Refining a minibinder against a phage tail assembly chaperone

The starting design is a 73-residue minibinder with two helices, set against a tail assembly chaperone from Caudoviricetes, the tailed phages. All structures and binding changes described here are computed predictions, not measurements.

Target sequence: METYTTTAAGRTVELEIVENAPAGYAVNFHQLDECIGHIEFSRGGFTVTTDLGTGGEPVTLGEFSDRFEALGALVAHLTNHLERLEYAEELPAVQDPADADDLLMDLLDPEVYGDDYGPAARRDVLRRAAYDMGIIDRRAHAEMLPVIAKRAADMIAEEMGPKLLEALKQDTVDELAAAGWTADYYRTAFRHPERGALALAYYSDRVMAYLENGDELKFSRTNLSAARLAHTITAMTTR

Starting binder: MTIDEKFDELKDELLEKHEEIEEELKDFFEEIRDLFPTPRAREKFSDEVMQEIDGIYAKVLAELARLQREANQ

Structure prediction before any mutation:
Amino acid sequence: METYTTTAAGRTVELEIVENAPAGYAVNFHQLDECIGHIEFSRGGFTVTTDLGTGGEPVTLGEFSDRFEALGALVAHLTNHLERLEYAEELPAVQDPADADDLLMDLLDPEVYGDDYGPAARRDVLRRAAYDMGIIDRRAHAEMLPVIAKRAADMIAEEMGPKLLEALKQDTVDELAAAGWTADYYRTAFRHPERGALALAYYSDRVMAYLENGDELKFSRTNLSAARLAHTITAMTTR
Amino acid sequence: MTIDEKFDELKDELLEKHEEIEEELKDFFEEIRDLFPTPRAREKFSDEVMQEIDGIYAKVLAELARLQREANQ
């Protein structure tokens, strides 16, 4: 099976070219799961037929010496067919992927995405998600919007992980400072004049605190706040 | 030079080496980016390696602080 991506009637179309024994190809429009025509070869070259939009009887679009010219004739026919459907309002309107914003907002946890994804940032992520799906020039069919929203939500979750970790690191420095600890430049080692030394390591699923006395404290990232982290460490370090 | 000053110099050198190793690893992962199926897979693997290295250095820093305390006994 061979795949060909092009533009027809302002839409991204993906064509599947399938060998159709004994001597030719069926050409399918992937997005609508519909055969748009056939290319048969003979001594005279490539003969192109279609029953798309013909009322049920196959029509010959022509004979061509080049397979790509034959495919081009099918694309031109598909273009005319799609334009007729759009004029008759029988095809869903082409929409900007950013129109999926309400669907995206239903998928997002406000605590996760915070202020980093305002309306402009969400529009950008929706368009990037659509582009990753092969939607060119911001032209999506309405039935694709829920899939675009899901893809964009996944992209936001992956991007926010590092940002949430960075915020935890800085907030922890601030909370430990309020308890008398002084951080080094890298926010890894801490000293307290009365409680000794501390080192922190941040993981995706946990924070480890290594104490001067050799004790190791493990904090699950689940529901962990910098205040709780700093309070527990300070309470557990006595000199 | 005092014992405390020697330990402080060792900690500073250790933190500098930590930064150097992580920079070299970032360059290495950029060099081999095509060996990963996706940029996300590369980033996840890189983050996991950096986190493990961070943990090793954190443990060493805590141990040095303990040894420094014992040396002043």

The binder's helix 2 lies across a set of target strands and loops, with Q51 at the target's Y203 and S204, A58, K59 and A62 around its Y210, and R66 and R69 against its E212. Binder R40 forms a salt bridge with target E158. From helix 1, L15 and E19 meet target Y186, while K11 sits near the like charge of target R191. Every swap below is made in the binder.

Round 1 tries E52D in helix 2, where the glutamate only grazes the target's Y203 and R206. The swap is predicted to be harmful, and the model no longer places the binder with confidence. Aspartate keeps the charge but is shorter and less suited to a helix, which may matter, though such faint contacts explain little.

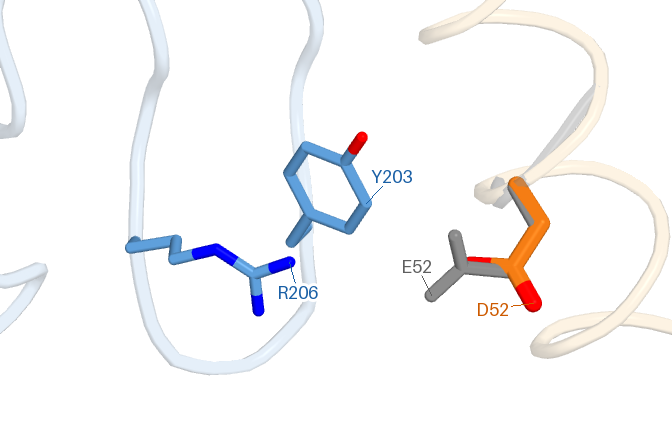
E52D near target Y203 and R206, overlaid on the earlier pose, with the old side chain gray, the new one orange and target residues blue. Only one of the repeated predictions is pictured each time, with dashes for its possible hydrogen bonds; a bond that most other predictions lack is treated as absent in the text.

Round 2 makes Q51I. This helix 2 glutamine rests on target Y203 and hydrogen bonds to the backbone of S204. Predicted affinity is far lower, and no reliable pose emerges. Isoleucine has no polar tip to make that bond, which is probably the cost.

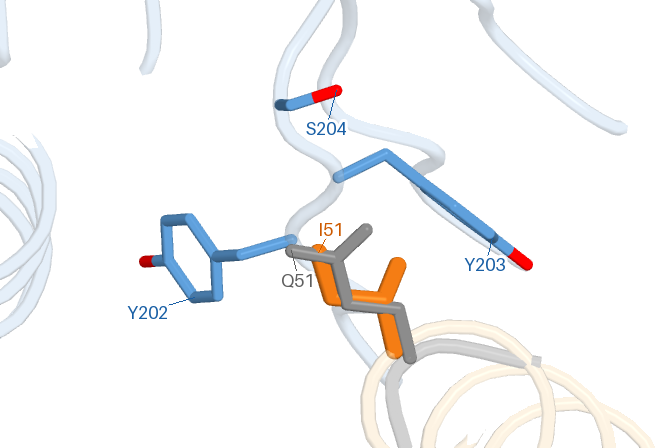
Q51I overlaid on the earlier pose, beside target Y202, Y203 and S204.

Round 3 tests A65F, farther along helix 2, where alanine has only glancing contact with target A197 and E212. The modelled interaction gets stronger, and this becomes the running best. The ring lies on the target's A189, R191, A197 and L198, and binder L61 now meets A189 and A199. Small alanines on the target strands seem to leave a shallow, nonpolar space that a large flat side chain can fill.

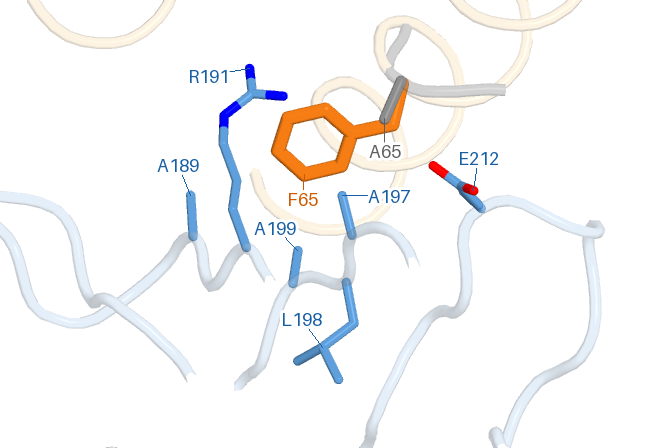
A65F in the new pose with the old binder overlaid, among target A189, R191, A197, L198, A199 and E212.

Round 4 brings I53V to a helix 2 position with no lasting target contact. It is predicted to be harmless but no help, so it is not kept. Valine also stays clear of the target, and a new hydrogen bond from binder Q68 to target R191 brings no evident benefit.

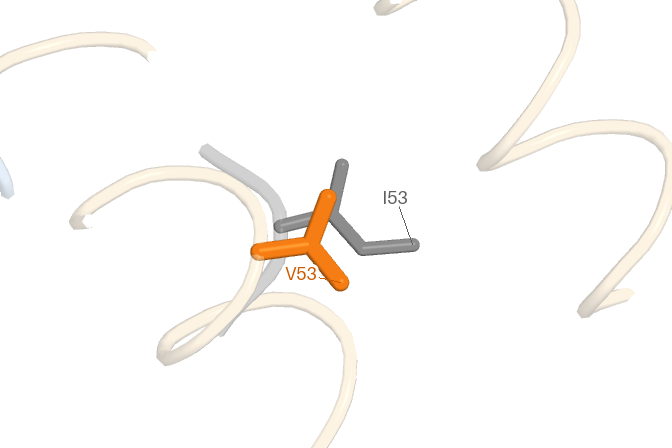
I53V, with no target residue close enough to draw.

Round 5 pairs L15V with R66Q. The leucine in helix 1 leans on target Y186, and the arginine in helix 2 on E212. Together they are predicted to diminish binding. V15 still reaches Y186, but Q66 merely brushes E212, N213 and G214. Binder Y57 gains target T188, while L61 loses A199. Looser packing could be responsible, but this round cannot separate the swaps.

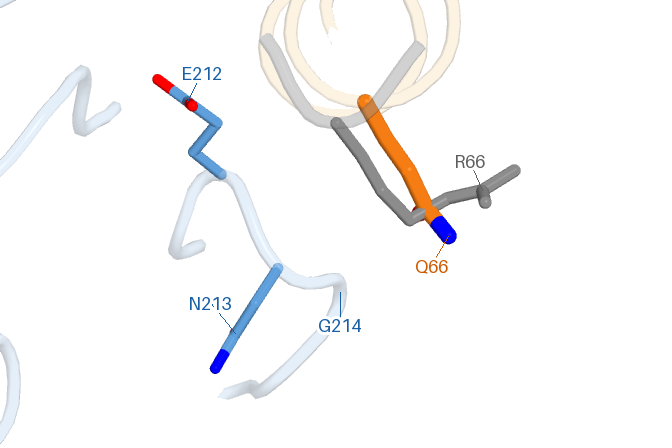
R66Q beside target E212, N213 and G214.

Round 6 combines Q51M and G55D in helix 2. Q51 touches target Y203 and S204 and bonds to the latter's backbone, while G55 sits just at the edge of contact with A201, Y203 and Y210. The modelled interaction gets much weaker, leaving the pose uncertain. Methionine cannot stand in for the polar tip, and aspartate may force charge into a tight spot. Either or both could be at fault.

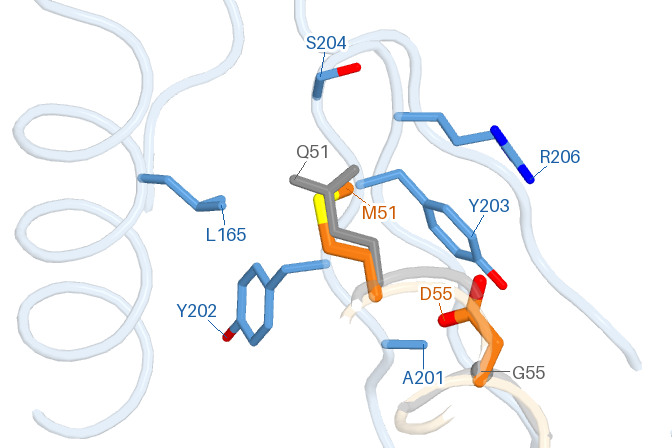
Q51M and G55D overlaid on the earlier pose, with target L165, A201, Y202, Y203, S204 and R206.

Round 7 tries L15A, replacing the leucine that leans on target Y186. This is predicted to boost binding, and it joins F65 in the running best. Helix 1 changes partners: A15 and K11 now rest on target Y185, D12 hydrogen bonds to it, and E19 releases Y186. In helix 2, Y57 gains target T188 as L61 leaves A189 and A199. Alanine is apparently small enough to let the helix settle against Y185, whereas valine stayed with Y186.

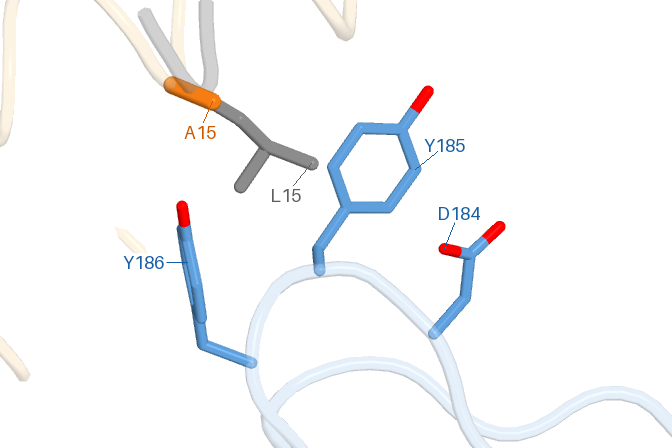
L15A near target D184, Y185 and Y186.

Round 8 makes F65M, exchanging the ring that covers target A189, A197 and L198. Predicted affinity is lower. Methionine touches A197, L198 and A199 but misses A189, and binder R66 slips off E212. Binder R40 also comes near the like charge of target R128. A flexible chain probably covers this patch less well than a rigid ring.

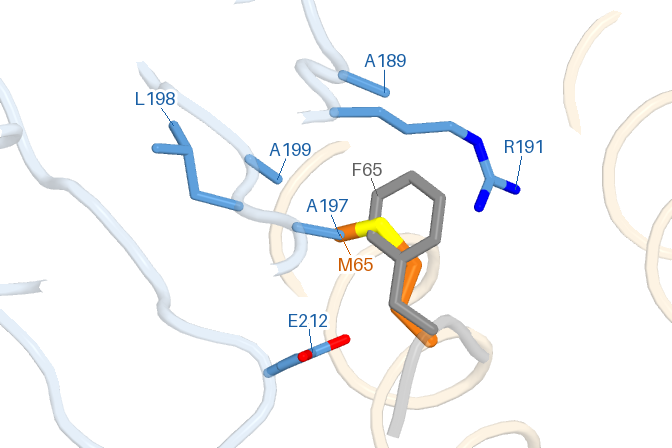
F65M among target A189, R191, A197, L198, A199 and E212.

Round 9 joins K11W to F65I. The lysine lies on target Y185 near R191, and the phenylalanine on A189, A197 and L198. The pair is predicted to be very harmful, and the binder's placement becomes unreliable. Isoleucine may lack the ring's reach, or tryptophan may crowd Y185, but neither is tested alone.

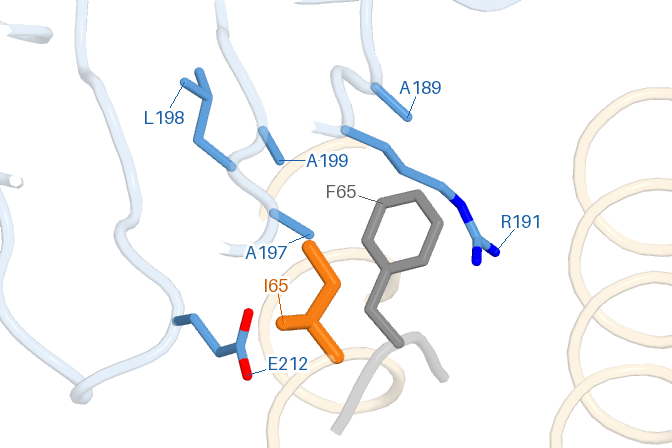
F65I with target A189, R191, A197, L198, A199 and E212.

Round 10 tests Q51E, at the glutamine that touches target Y203 and bonds to the S204 backbone. Predicted affinity is about the same, so Q51 stays. Glutamate keeps the hydrogen bond and lies against both residues. Set beside isoleucine and methionine, this suggests that the position needs a hydrogen bond acceptor of this length and tolerates a charge.

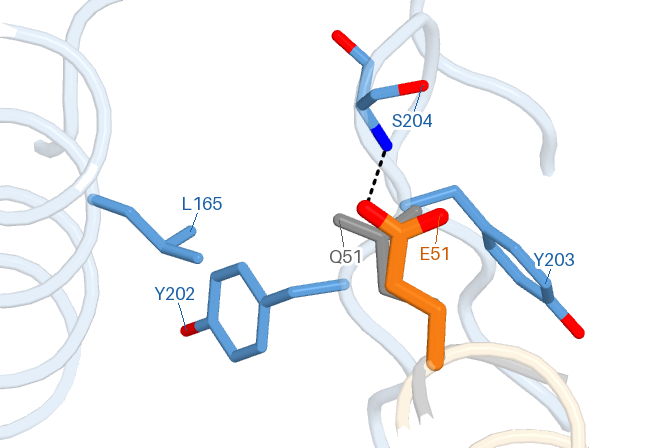
Q51E beside target L165, Y202, Y203 and S204.

Round 11 introduces G55F and R69Y in helix 2. The glycine skims target A201, Y203 and Y210, and the arginine forms a salt bridge with E212. The modelled interaction gets far weaker, with no trustworthy pose. A ring may not fit where glycine sat, and tyrosine gives up the charge pairing. Both rounds that enlarge G55 fare badly, though each carries another swap.

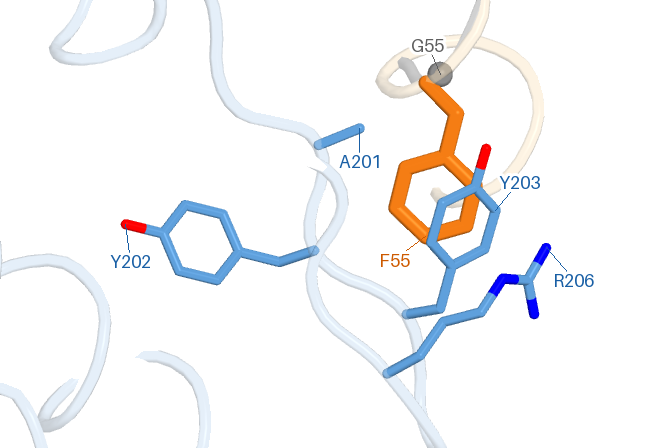
G55F overlaid on the earlier pose, near target A201, Y202, Y203 and R206.

Round 12 tries D12W in helix 1, where aspartate hydrogen bonds to target Y185. It is predicted to diminish binding. Tryptophan finds no steady partner, binder K11, A15 and L61 all lose Y185, and E19 and L61 return to target Y186 and A189. The arrangement from round 7 comes undone, perhaps because the aspartate's bond held it in place.

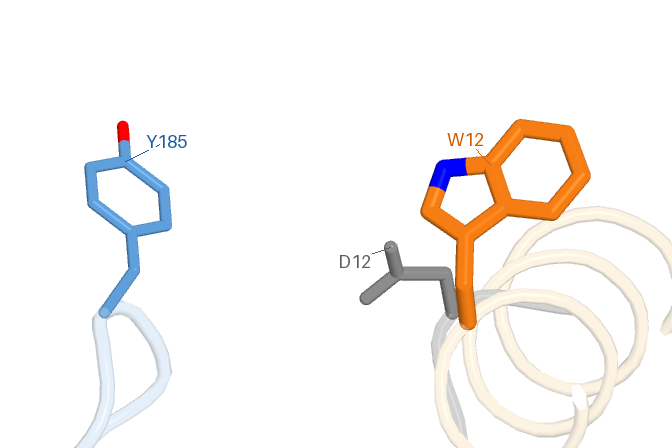
D12W and target Y185.

Round 13 pairs K11R with D47L. The lysine rests on target Y185 near R191, while the aspartate, in helix 2, has no regular contact. The combination is predicted to be helpful, and both swaps enter the running best. R11 keeps the lysine's neighbours, and L47 just grazes target S204. The gains appear elsewhere: binder D8 and R40 form salt bridges with target R191 and D132 respectively, and Q51 adds a hydrogen bond to S204. A small adjustment in fit may be responsible, and neither swap can claim it alone.

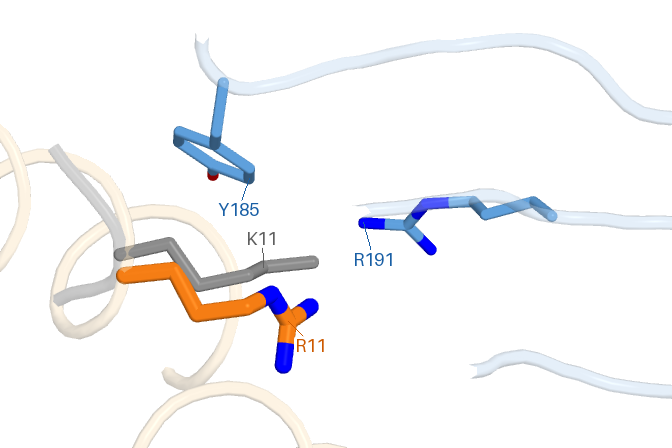
K11R beside target Y185 and R191.

Round 14 makes R11F, replacing the arginine that lies on target Y185 close to R191. Predicted binding is essentially unchanged, so R11 remains. The ring still meets Y185 and removes the like-charge pairing, and binder F65 and Q68 gain contacts with target L198 and R191. However, D8 loses its salt bridge and L61 leaves Y185, so gains and losses may cancel.

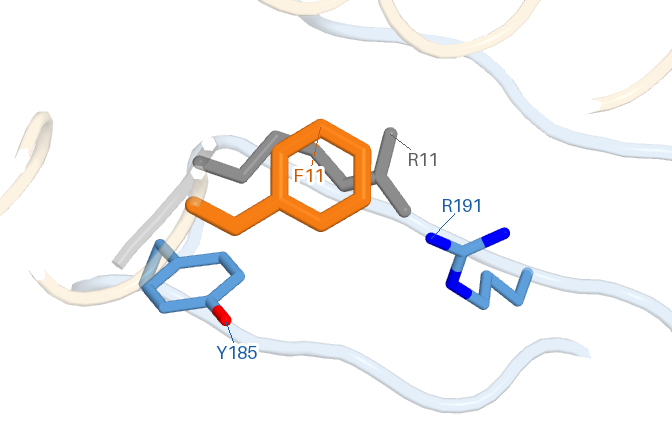
R11F beside target Y185 and R191.

Round 15 tests R66Q alone, at the arginine lying against target E212. It is predicted to be harmless, without improving on the running best. Glutamine keeps the contact, so the charge seems dispensable here. That points toward L15V as the trouble in round 5, although the surrounding design has since changed.

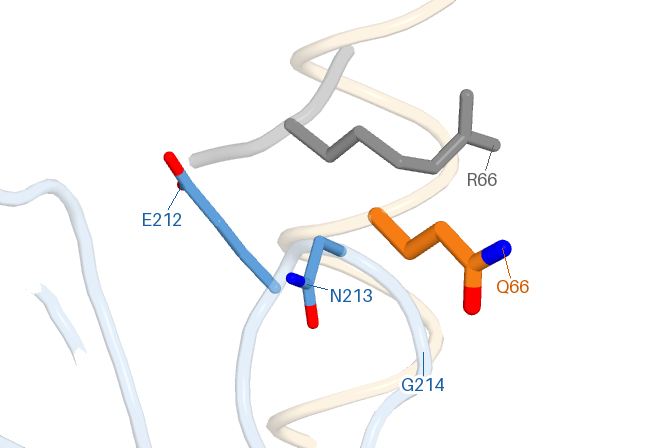
R66Q near target E212, N213 and G214.

The best design overall comes from round 13 and carries K11R, L15A, D47L and A65F. Its modelled interface is confident, and its predicted affinity is far higher than the starting design's.

Final binder: MTIDEKFDELRDELAEKHEEIEEELKDFFEEIRDLFPTPRAREKFSLEVMQEIDGIYAKVLAELFRLQREANQ

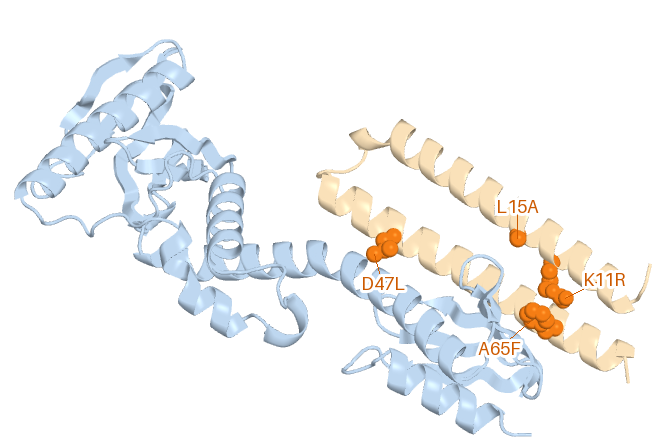
The final complex, with the target pale blue, the binder pale orange and side chains that differ from the start as orange spheres.

Against this target, the predictions favor an aromatic ring at binder position 65, over the target's A189, R191 and A197, and a hydrogen bond acceptor, glutamine or glutamate, at 51 for the S204 backbone. Around target Y185 they favor alanine at 15, aspartate at 12 and a side chain at 11 that can lie on the ring, such as arginine or phenylalanine. The binder's A58, K59 and A62 around target Y210, and its salt bridges from D8, R40 and K59, complete the interface but are never varied. Positions 53 and 66 tolerate the modest changes tried. The predictions argue against nonpolar residues at 51, tryptophan at 12, aspartate at 52 and giving up the ring at 65. On the less certain evidence of paired swaps, they also favor leaving G55 small and keeping R69 beside target E212.